Minibinder design against PqiC from Verticiella sediminum

The surface that the binder covers on PqiC, a membrane integrity-associated transporter subunit, consists of one face of a helix and the loops around it. The helix offers acidic and polar side chains, while the loops mix polar groups with hydrophobic ones. All structures and outcomes here are model predictions, so experiments could show something different.

Target sequence: MRSPTMPRRCALPALAASLLAAACSSTPPPAYHTLLDDASLPAQPPAAYALEVAPVSIPSQADQPQVMLRGADGQIRPLYGERWSAPLGDEIQSALGERLTQRLGAPNVTQIGAGGMPVWRVQVDVQRFDLPLDAPVALDLTWRIRELPAQPALLCASRLRVAPQGSDVAAAVAAQRRAIGQAADLIAASIAAGGAAPTGAAAQDTHTQCSSSPAQERQGMRGS

Starting binder, 83 residues: SKSSDLWLVMHGNDVVDIFKTKEEAEKVKKKLLGILKSAKTFEEFKEKSKSFSAARNLTRALKRQGGRLSSERLSIWKFPRRR

Backbone model:
């Protein structure tokens, strides 16, 4: 009369239903991060020039859809649940452009072209873009500015270190956002000074060093 | 005397279009605002704006900013020319 297989078959459907329910609920979407800042700055008087921010080059190991962490052992690890909202070079280009235009009161013509306006062109090459665990983020970059079409360029290198305010990925991303803001503020100060190298505590704190360009030698040409 | 001022249609700090008269800039801003308010997603905005060149420039600006739709960031700047 009794089949010992009935308890197994009853247990198998209940177990299978439990496994199917868990599978149906198991995949969270990735988190998307941006380097753009939602904060608005006070309005600035309009500049007599526009800004063009060239495409930003970045290290190939950072140029991934995932946020890349630097571990304590020096290895770079992709965070598969953490992604950039746009390609990282585009994120940096947009963040620099937004901050520069806010600081200078200058319209950003990168998308559309100058339309007859005088233009300062900004070129940035990122040499290092690290999000380490439990250490300041690192942003090393070279930047070149030039008032088009004929002015000499200023070329500078800056090394920025910013401590995260927290231990999660969002805190490290926010620290890089602040580092990019500091870089933009240096560049804006130079443009506002007619292409002169930045000086003072900001230049020292970011280890900013500029080449002796023809624009920086203008005093020599007229001072002699 | 001459007027050489430019009138910029802006989204945030990005130039979407450039005009020699304020009247044309206001007309374009009004049309962009209508498209922005009628779209619920970035993809819908892109589709509704395909045939309007100033909206295409706005589409590129929005894409670089992560695809957020924001009508309150539309503005008009007067760009004074020298003198």
């Amino acid at each position: 009369m009794r089949s010992p297989t009935m308890p197994r078959r009853c247990a198998l459907p209940a177990l299978a239903a439990s496994l199917l329910a868990a599978a149906c609920s198991s995949t969270p979407p990735p988190a998307y991060h941006t380097l753009l800042d939602d904060a608005s700055l006070p309005a600035q008087p309009p500049a007599a020039y526009a800004l063009e921010v060239a495409p930003v080059s970045i290290p190939s190991q950072a140029d991934q859809p995932q946020v890349m962490l630097r571990g304590a052992d020096g290895q770079i690890r992709p965070l598969y649940g953490e992604r950039w909202s746009a390609p990282l070079g585009d994120e940096i280009q947009s963040a620099l452009g937004e901050r520069l235009t806010q600081r200078l009161g200058a319209p950003n013509v990168t998308q559309i072209g100058a339309g007859g306006m005088p233009v300062w062109r900004v070129q940035v090459d990122v040499q290092r873009f690290d999000l380490p665990l439990d250490a300041p983020v690192a942003l090393d970059l070279t930047w070149r500015i030039r008032e088009l079409p004929a002015q000499p360029a200023l070329l500078c290198a800056s090394r920025l270190r910013v401590a995260p305010q927290g231990s999660d990925v969002a805190a490290a991303v926010a620290a890089q956002r602040r580092a990019i803001g500091q870089a933009a503020d240096l560049i804006a100060a130079s443009i506002a000074a007619g292409g002169a190298a930045p000086t003072g505590a900001a230049a020292q704190d970011t280890h900013t060093q500029c080449s002796s360009s023809p624009a920086q030698e203008r005093q020599g040409m007229r001072g002699s | 005397s001459k007027s050489s001022d430019l009138w910029l249609v802006m989204h945030g700090n990005d130039v979407v279009d450039i005009f020699k008269t304020k009247e044309e800039a206001e007309k374009v801003k009004k049309k962009l605002l209508g498209i922005l308010k009628s779209a619920k997603t970035f993809e819908e905005f892109k589709e509704k704006s395909k045939s309007f060149s100033a909206a295409r420039n706005l589409t590129r600006a929005l894409k670089r900013q992560g695809g957020r739709l924001s009508s309150e960031r539309l503005s008009i700047w007067k760009f004074p020319r020298r003198r």

Each candidate applies one or more binder edits to the baseline, meaning the best design so far, and is compared with it.

Predicted binding for the p.Asp14Asn candidate is stronger than for the baseline. Binder position 14, on the second strand, hydrogen-bonds to target Asn108 as either residue. The amide removes a negative charge near target Glu98, which probably relieves repulsion. Elsewhere, binder Arg64 gains a salt bridge to target Asp90 and a hydrogen bond to target Gln93. The edit enters the baseline.

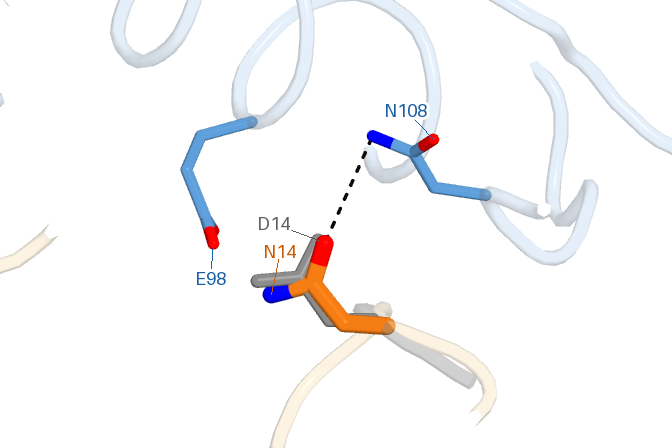
Binder edit p.Asp14Asn with target Glu98 and Asn108, showing the old side chain in gray, the new one in orange and target residues in blue. Here and below, any dashes link polar atoms that lie close in one sampled model; only those that persist from model to model count as bonds in the text.

In silico, p.Arg60Glu looks like a wash. This position on the binder's third helix only grazes target Gln111 with either side chain, which may be why reversing its charge matters so little. The baseline keeps arginine.

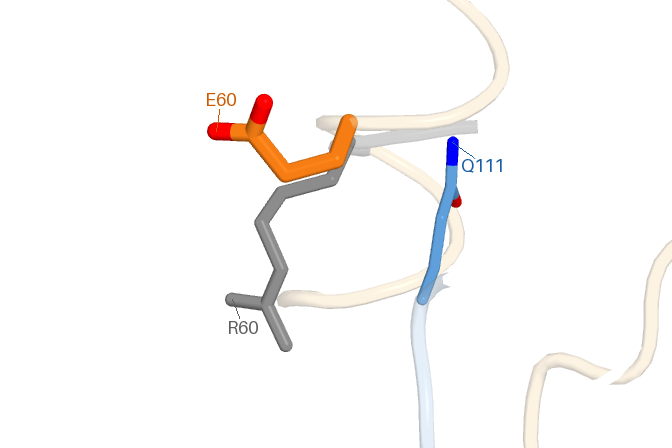
Binder edit p.Arg60Glu beside target Gln111.

As far as binding the target goes, p.Val16Ile is predicted to be neutral. Binder Val16, on the second strand, just brushes target Ile112, and the extra carbon of isoleucine makes the contact no closer. Valine stays.

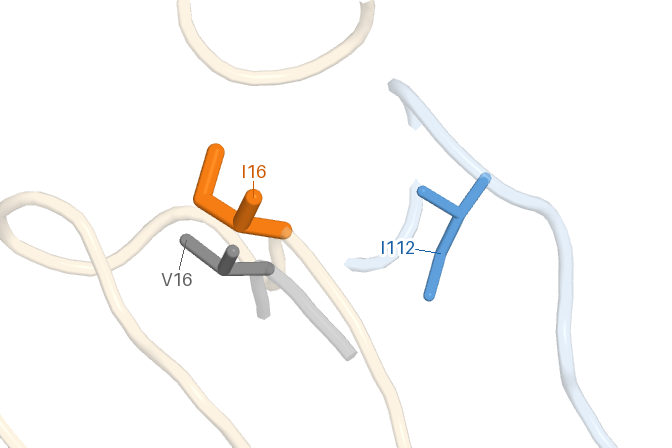
Binder edit p.Val16Ile beside target Ile112.

The edit p.Ala61Ile strongly favors binding in the model. Alanine, on the binder's third helix, hardly reaches target Gln111, whereas isoleucine rests against it. Binder Arg64 also settles against target Asp90. The larger hydrophobic side chain probably fills spare room along the glutamine's methylene groups. This candidate becomes the baseline.

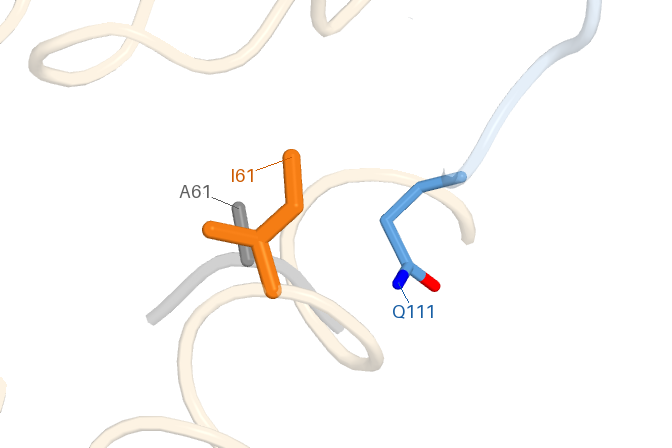
Binder edit p.Ala61Ile beside target Gln111.

Once p.Gln65Leu is in the sequence, computed affinity is lower. Both side chains lie against target Leu36 from the binder's third helix, so the contacts do not explain the loss. Glutamine may better suit a spot that also has polar neighbors, and it is retained.

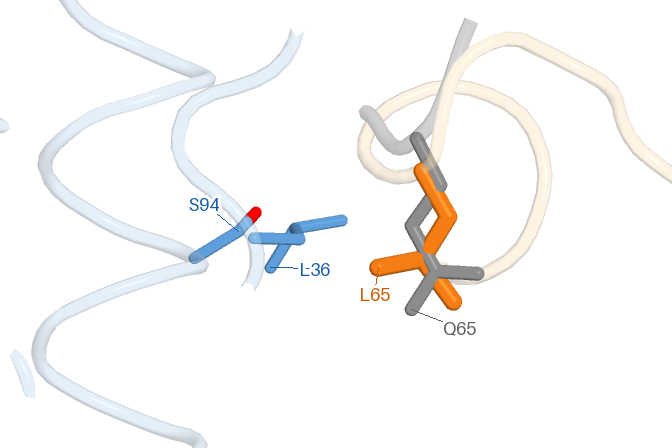
Binder edit p.Gln65Leu with target Leu36 and Ser94.

The edit p.Asn13His is expected to leave the complex about as stable as before. Binder Asn13, in the loop before the second strand, hydrogen-bonds to target Thr101 and the backbone of target Gly97. Histidine bonds instead to the backbone of target Ser94 and Glu98 and reaches target Leu41, while the main-chain bond to target Asn108 persists. One polar arrangement apparently substitutes for the other, and the baseline is unchanged.

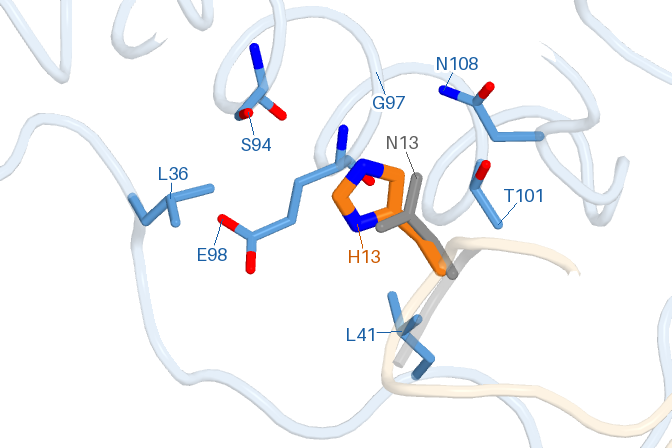
Binder edit p.Asn13His with target Leu41, Ser94, Gly97, Glu98, Thr101 and Asn108.

The p.Arg60Lys + p.Arg82Lys candidate has higher predicted binding strength than the baseline. Binder Lys60 lies against target Gln111, which arginine only skimmed. Binder Arg64 now hydrogen-bonds to that same glutamine, giving up its salt bridge to target Asp90 and its bond to target Gln93. Position 82, in the binder's tail, has no lasting target contact either way. A closer fit around the glutamine is a plausible cause, but neither edit is tested alone. Both are carried forward.

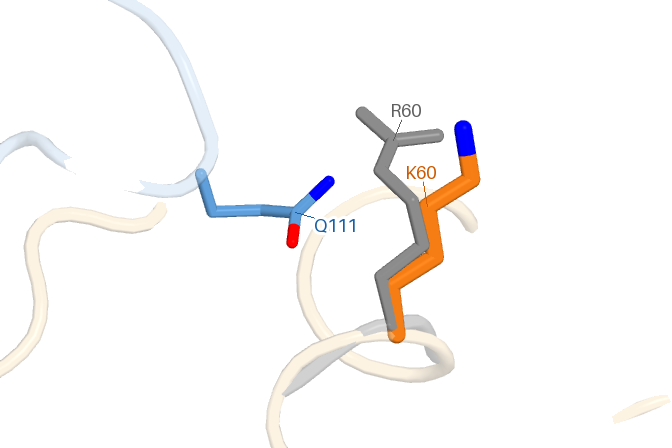
Binder edit p.Arg60Lys beside target Gln111.

Checked in silico, p.Asn13Leu looks like a major downgrade. Leucine keeps the main-chain bond to target Asn108 and touches target Leu41, Pro42, Thr101 and Gln102, but it cannot hydrogen-bond to the backbone of target Gly97. Binder Trp77 also loses contact with target Thr101. Since histidine is tolerated, this position seems to need a side chain that can bond to the target helix. Asparagine stays.

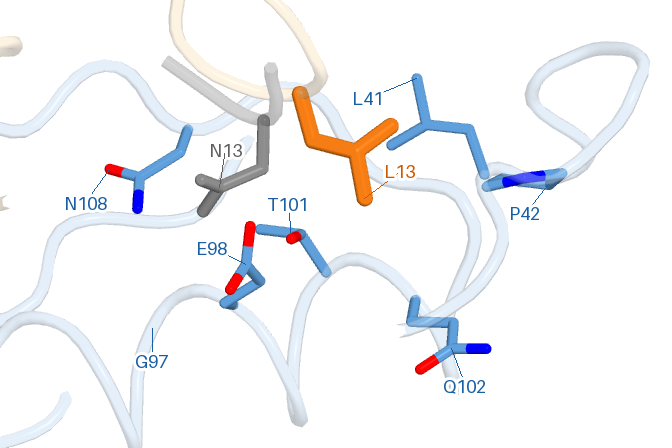
Binder edit p.Asn13Leu with target Leu41, Pro42, Gly97, Glu98, Thr101, Gln102 and Asn108.

For binding, p.Asn14Leu + p.Lys60Arg is predicted to be detrimental. Binder Leu14 sits closer against target Asn108 than asparagine does, but Arg60 draws back from target Gln111. Binder Arg64 trades its bond to that glutamine for its earlier links to target Asp90 and Gln93, and binder Gln65 leaves target Leu36. Loosening around the glutamine could account for the loss, though the leucine may share the blame. Neither edit is kept.

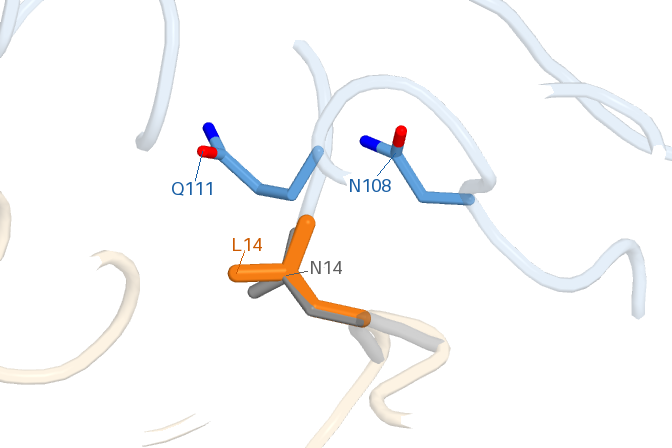
Binder edit p.Asn14Leu with target Asn108 and Gln111.

The pair p.Ile18Gln + p.Arg68Val disfavors binding in the model. Binder Ile18, on the second strand, nestles against target Ile112 and Met117, and glutamine exchanges this for a hydrogen bond to the backbone of target Gly115. In a binder loop, Arg68 lightly touches target Thr34, Leu36 and Ser85, while valine makes no lasting contact. Lost hydrophobic packing is the likelier cause, although the effects cannot be separated. The baseline stands.

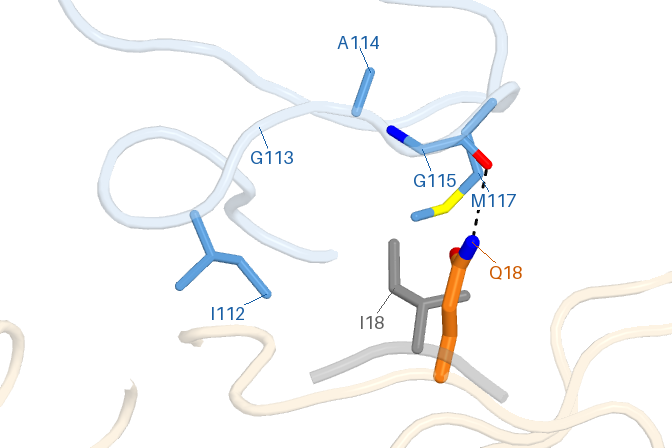
Binder edit p.Ile18Gln with target Ile112, Gly113, Ala114, Gly115 and Met117.

With p.Val15Phe in the sequence, affinity is expected to fall. Binder Val15, on the second strand, fits against target Pro107, Asn108, Val109 and Ile112. Phenylalanine keeps the main-chain bond to target Asn108 but leaves Pro107 and extends toward Gly115 and Met117. The whole binder shifts, separating its Ile18 from target Ile112 and its Lys60 from target Gln111. The ring seems too bulky for this site, and valine remains.

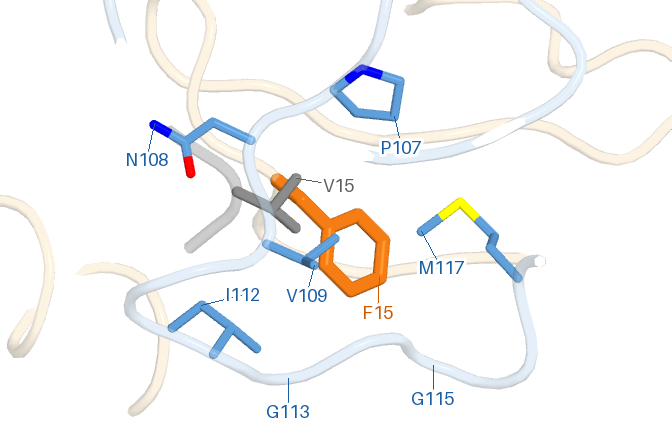
Binder edit p.Val15Phe with target Pro107, Asn108, Val109, Ile112, Gly115 and Met117.

The edit p.Arg64Glu is expected to weaken the complex greatly. Glutamate, on the binder's third helix, still hydrogen-bonds to target Gln111, but it puts a negative charge close to target Asp90, where arginine lay. Binder Asn13 also loses its contacts with target Gly97 and Glu98. Repulsion is the likely cause, and the edit is dropped.

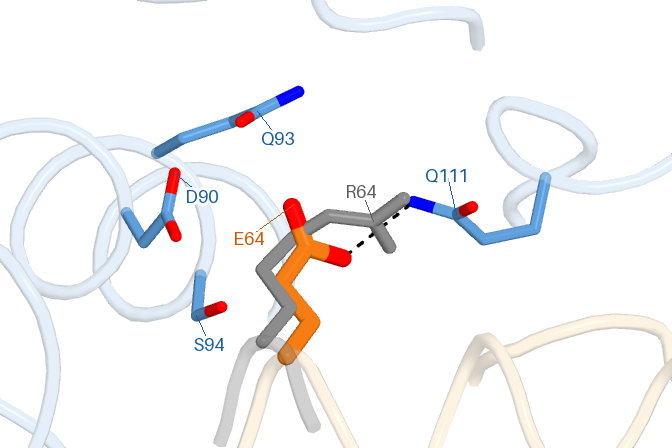
Binder edit p.Arg64Glu with target Asp90, Gln93, Ser94 and Gln111.

Modelled binding for the p.Asn14Asp + p.Ile61Ala candidate is far weaker than for the baseline. Binder Asp14 hydrogen-bonds to target Asn108 but brings its charge close to target Glu98, and Ala61 no longer reaches target Gln111. Each edit reverses a change that helped on its own, so both probably contribute. Neither is adopted.

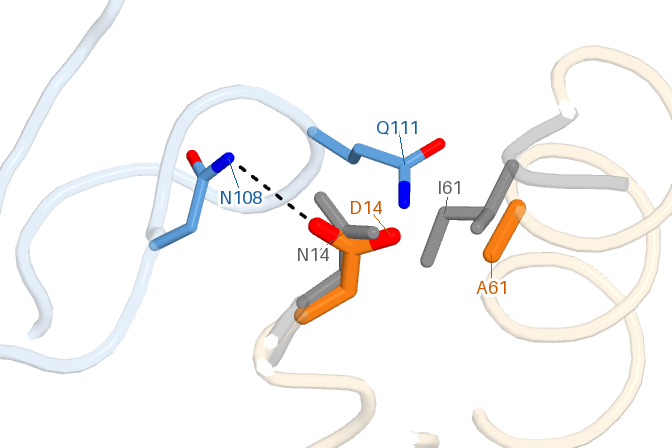
Binder edits p.Asn14Asp + p.Ile61Ala with target Asn108 and Gln111.

In silico, p.Asn57Arg + p.Glu72Ala comes out about even with the baseline. On the binder's third helix, Arg57 keeps asparagine's contact with target Ile112 and adds one with target Gln111. Binder loop position 72 makes no lasting target contact as either residue, while binder Arg68 gains a hydrogen bond to target Ser85. The added contacts bring no evident benefit, and the baseline stays.

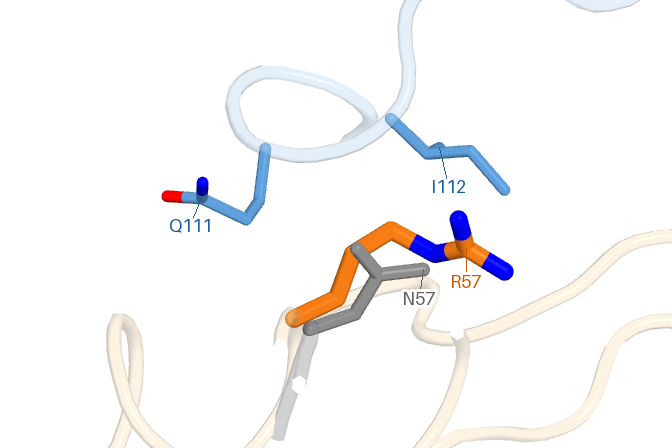
Binder edit p.Asn57Arg with target Gln111 and Ile112.

As for binding the target, p.Leu8Asn is predicted to be highly detrimental. Binder Leu8, on the first strand, covers target Pro107 and Met117, which asparagine scarcely reaches. A polar amide is probably a poor replacement on this hydrophobic patch. Leucine is retained.

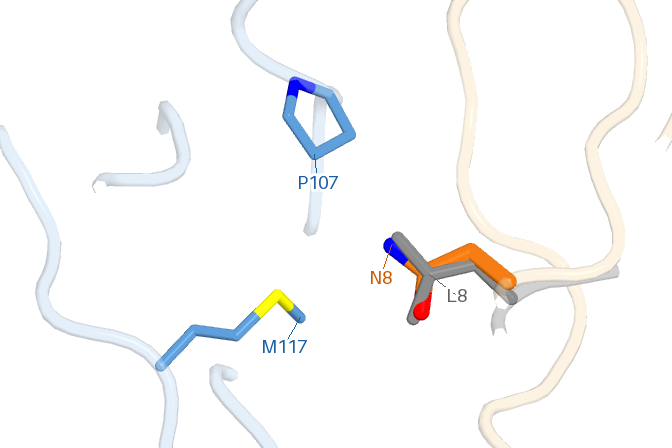
Binder edit p.Leu8Asn with target Pro107 and Met117.

The edit p.Val16Ala has a neutral influence on modelled binding. Alanine, like valine and isoleucine, is only in glancing contact with target Ile112, so this binder position appears to contribute little. The baseline keeps valine.

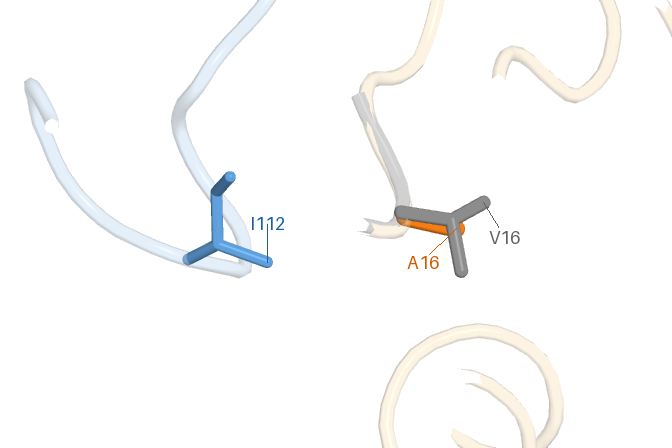
Binder edit p.Val16Ala beside target Ile112.

Once p.Arg73Tyr is in place, predicted affinity is lower. Arg73, in a binder loop, forms a salt bridge with target Glu98, whereas tyrosine finds no stable partner. Binder Asn13 also parts from target Gly97 and Glu98, and binder Trp77 from target Thr101. The charge pair may help hold this side of the interface together, and arginine stays.

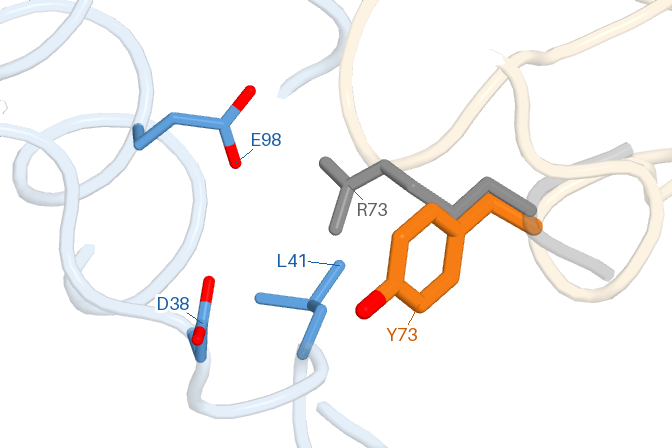
Binder edit p.Arg73Tyr with target Asp38, Leu41 and Glu98.

The best design overall carries p.Asp14Asn + p.Arg60Lys + p.Ala61Ile + p.Arg82Lys. It is predicted to bind far better than the starting design, and its interface is modelled with confidence.

Final sequence: SKSSDLWLVMHGNNVVDIFKTKEEAEKVKKKLLGILKSAKTFEEFKEKSKSFSAARNLTKILKRQGGRLSSERLSIWKFPRKR

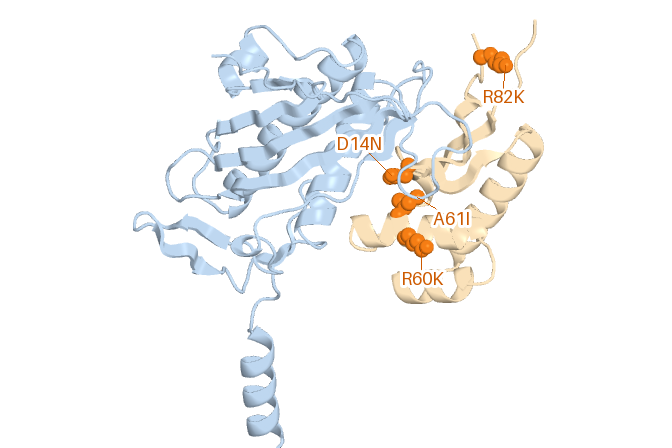
The final complex, with the target in pale blue, the binder in pale orange and side chains that differ from the start as orange spheres.

The predictions favor hydrophobic cover for the target loop that includes Pro107, Val109, Ile112 and Met117. Binder Leu8 and the compact Val15 supply it, probably helped by Ile18. Binder Met10, Trp77 and Phe79 also contact this patch, though they are never varied. Against target Gln111, the predictions favor a larger hydrophobic residue such as isoleucine at binder position 61, and possibly lysine at 60.

Along the acidic target helix, the favored binder has arginine at 64 near target Asp90, arginine at 73 paired with target Glu98, a hydrogen-bonding asparagine or histidine at 13, and uncharged asparagine at 14. Binder position 16 tolerates the aliphatic residues tried. The changes to avoid in the binder, on these predictions, are negative charge at 14 or 64, leucine at 13 or 65, a polar residue at 8, a bulky ring at 15 and loss of the positive charge at 73.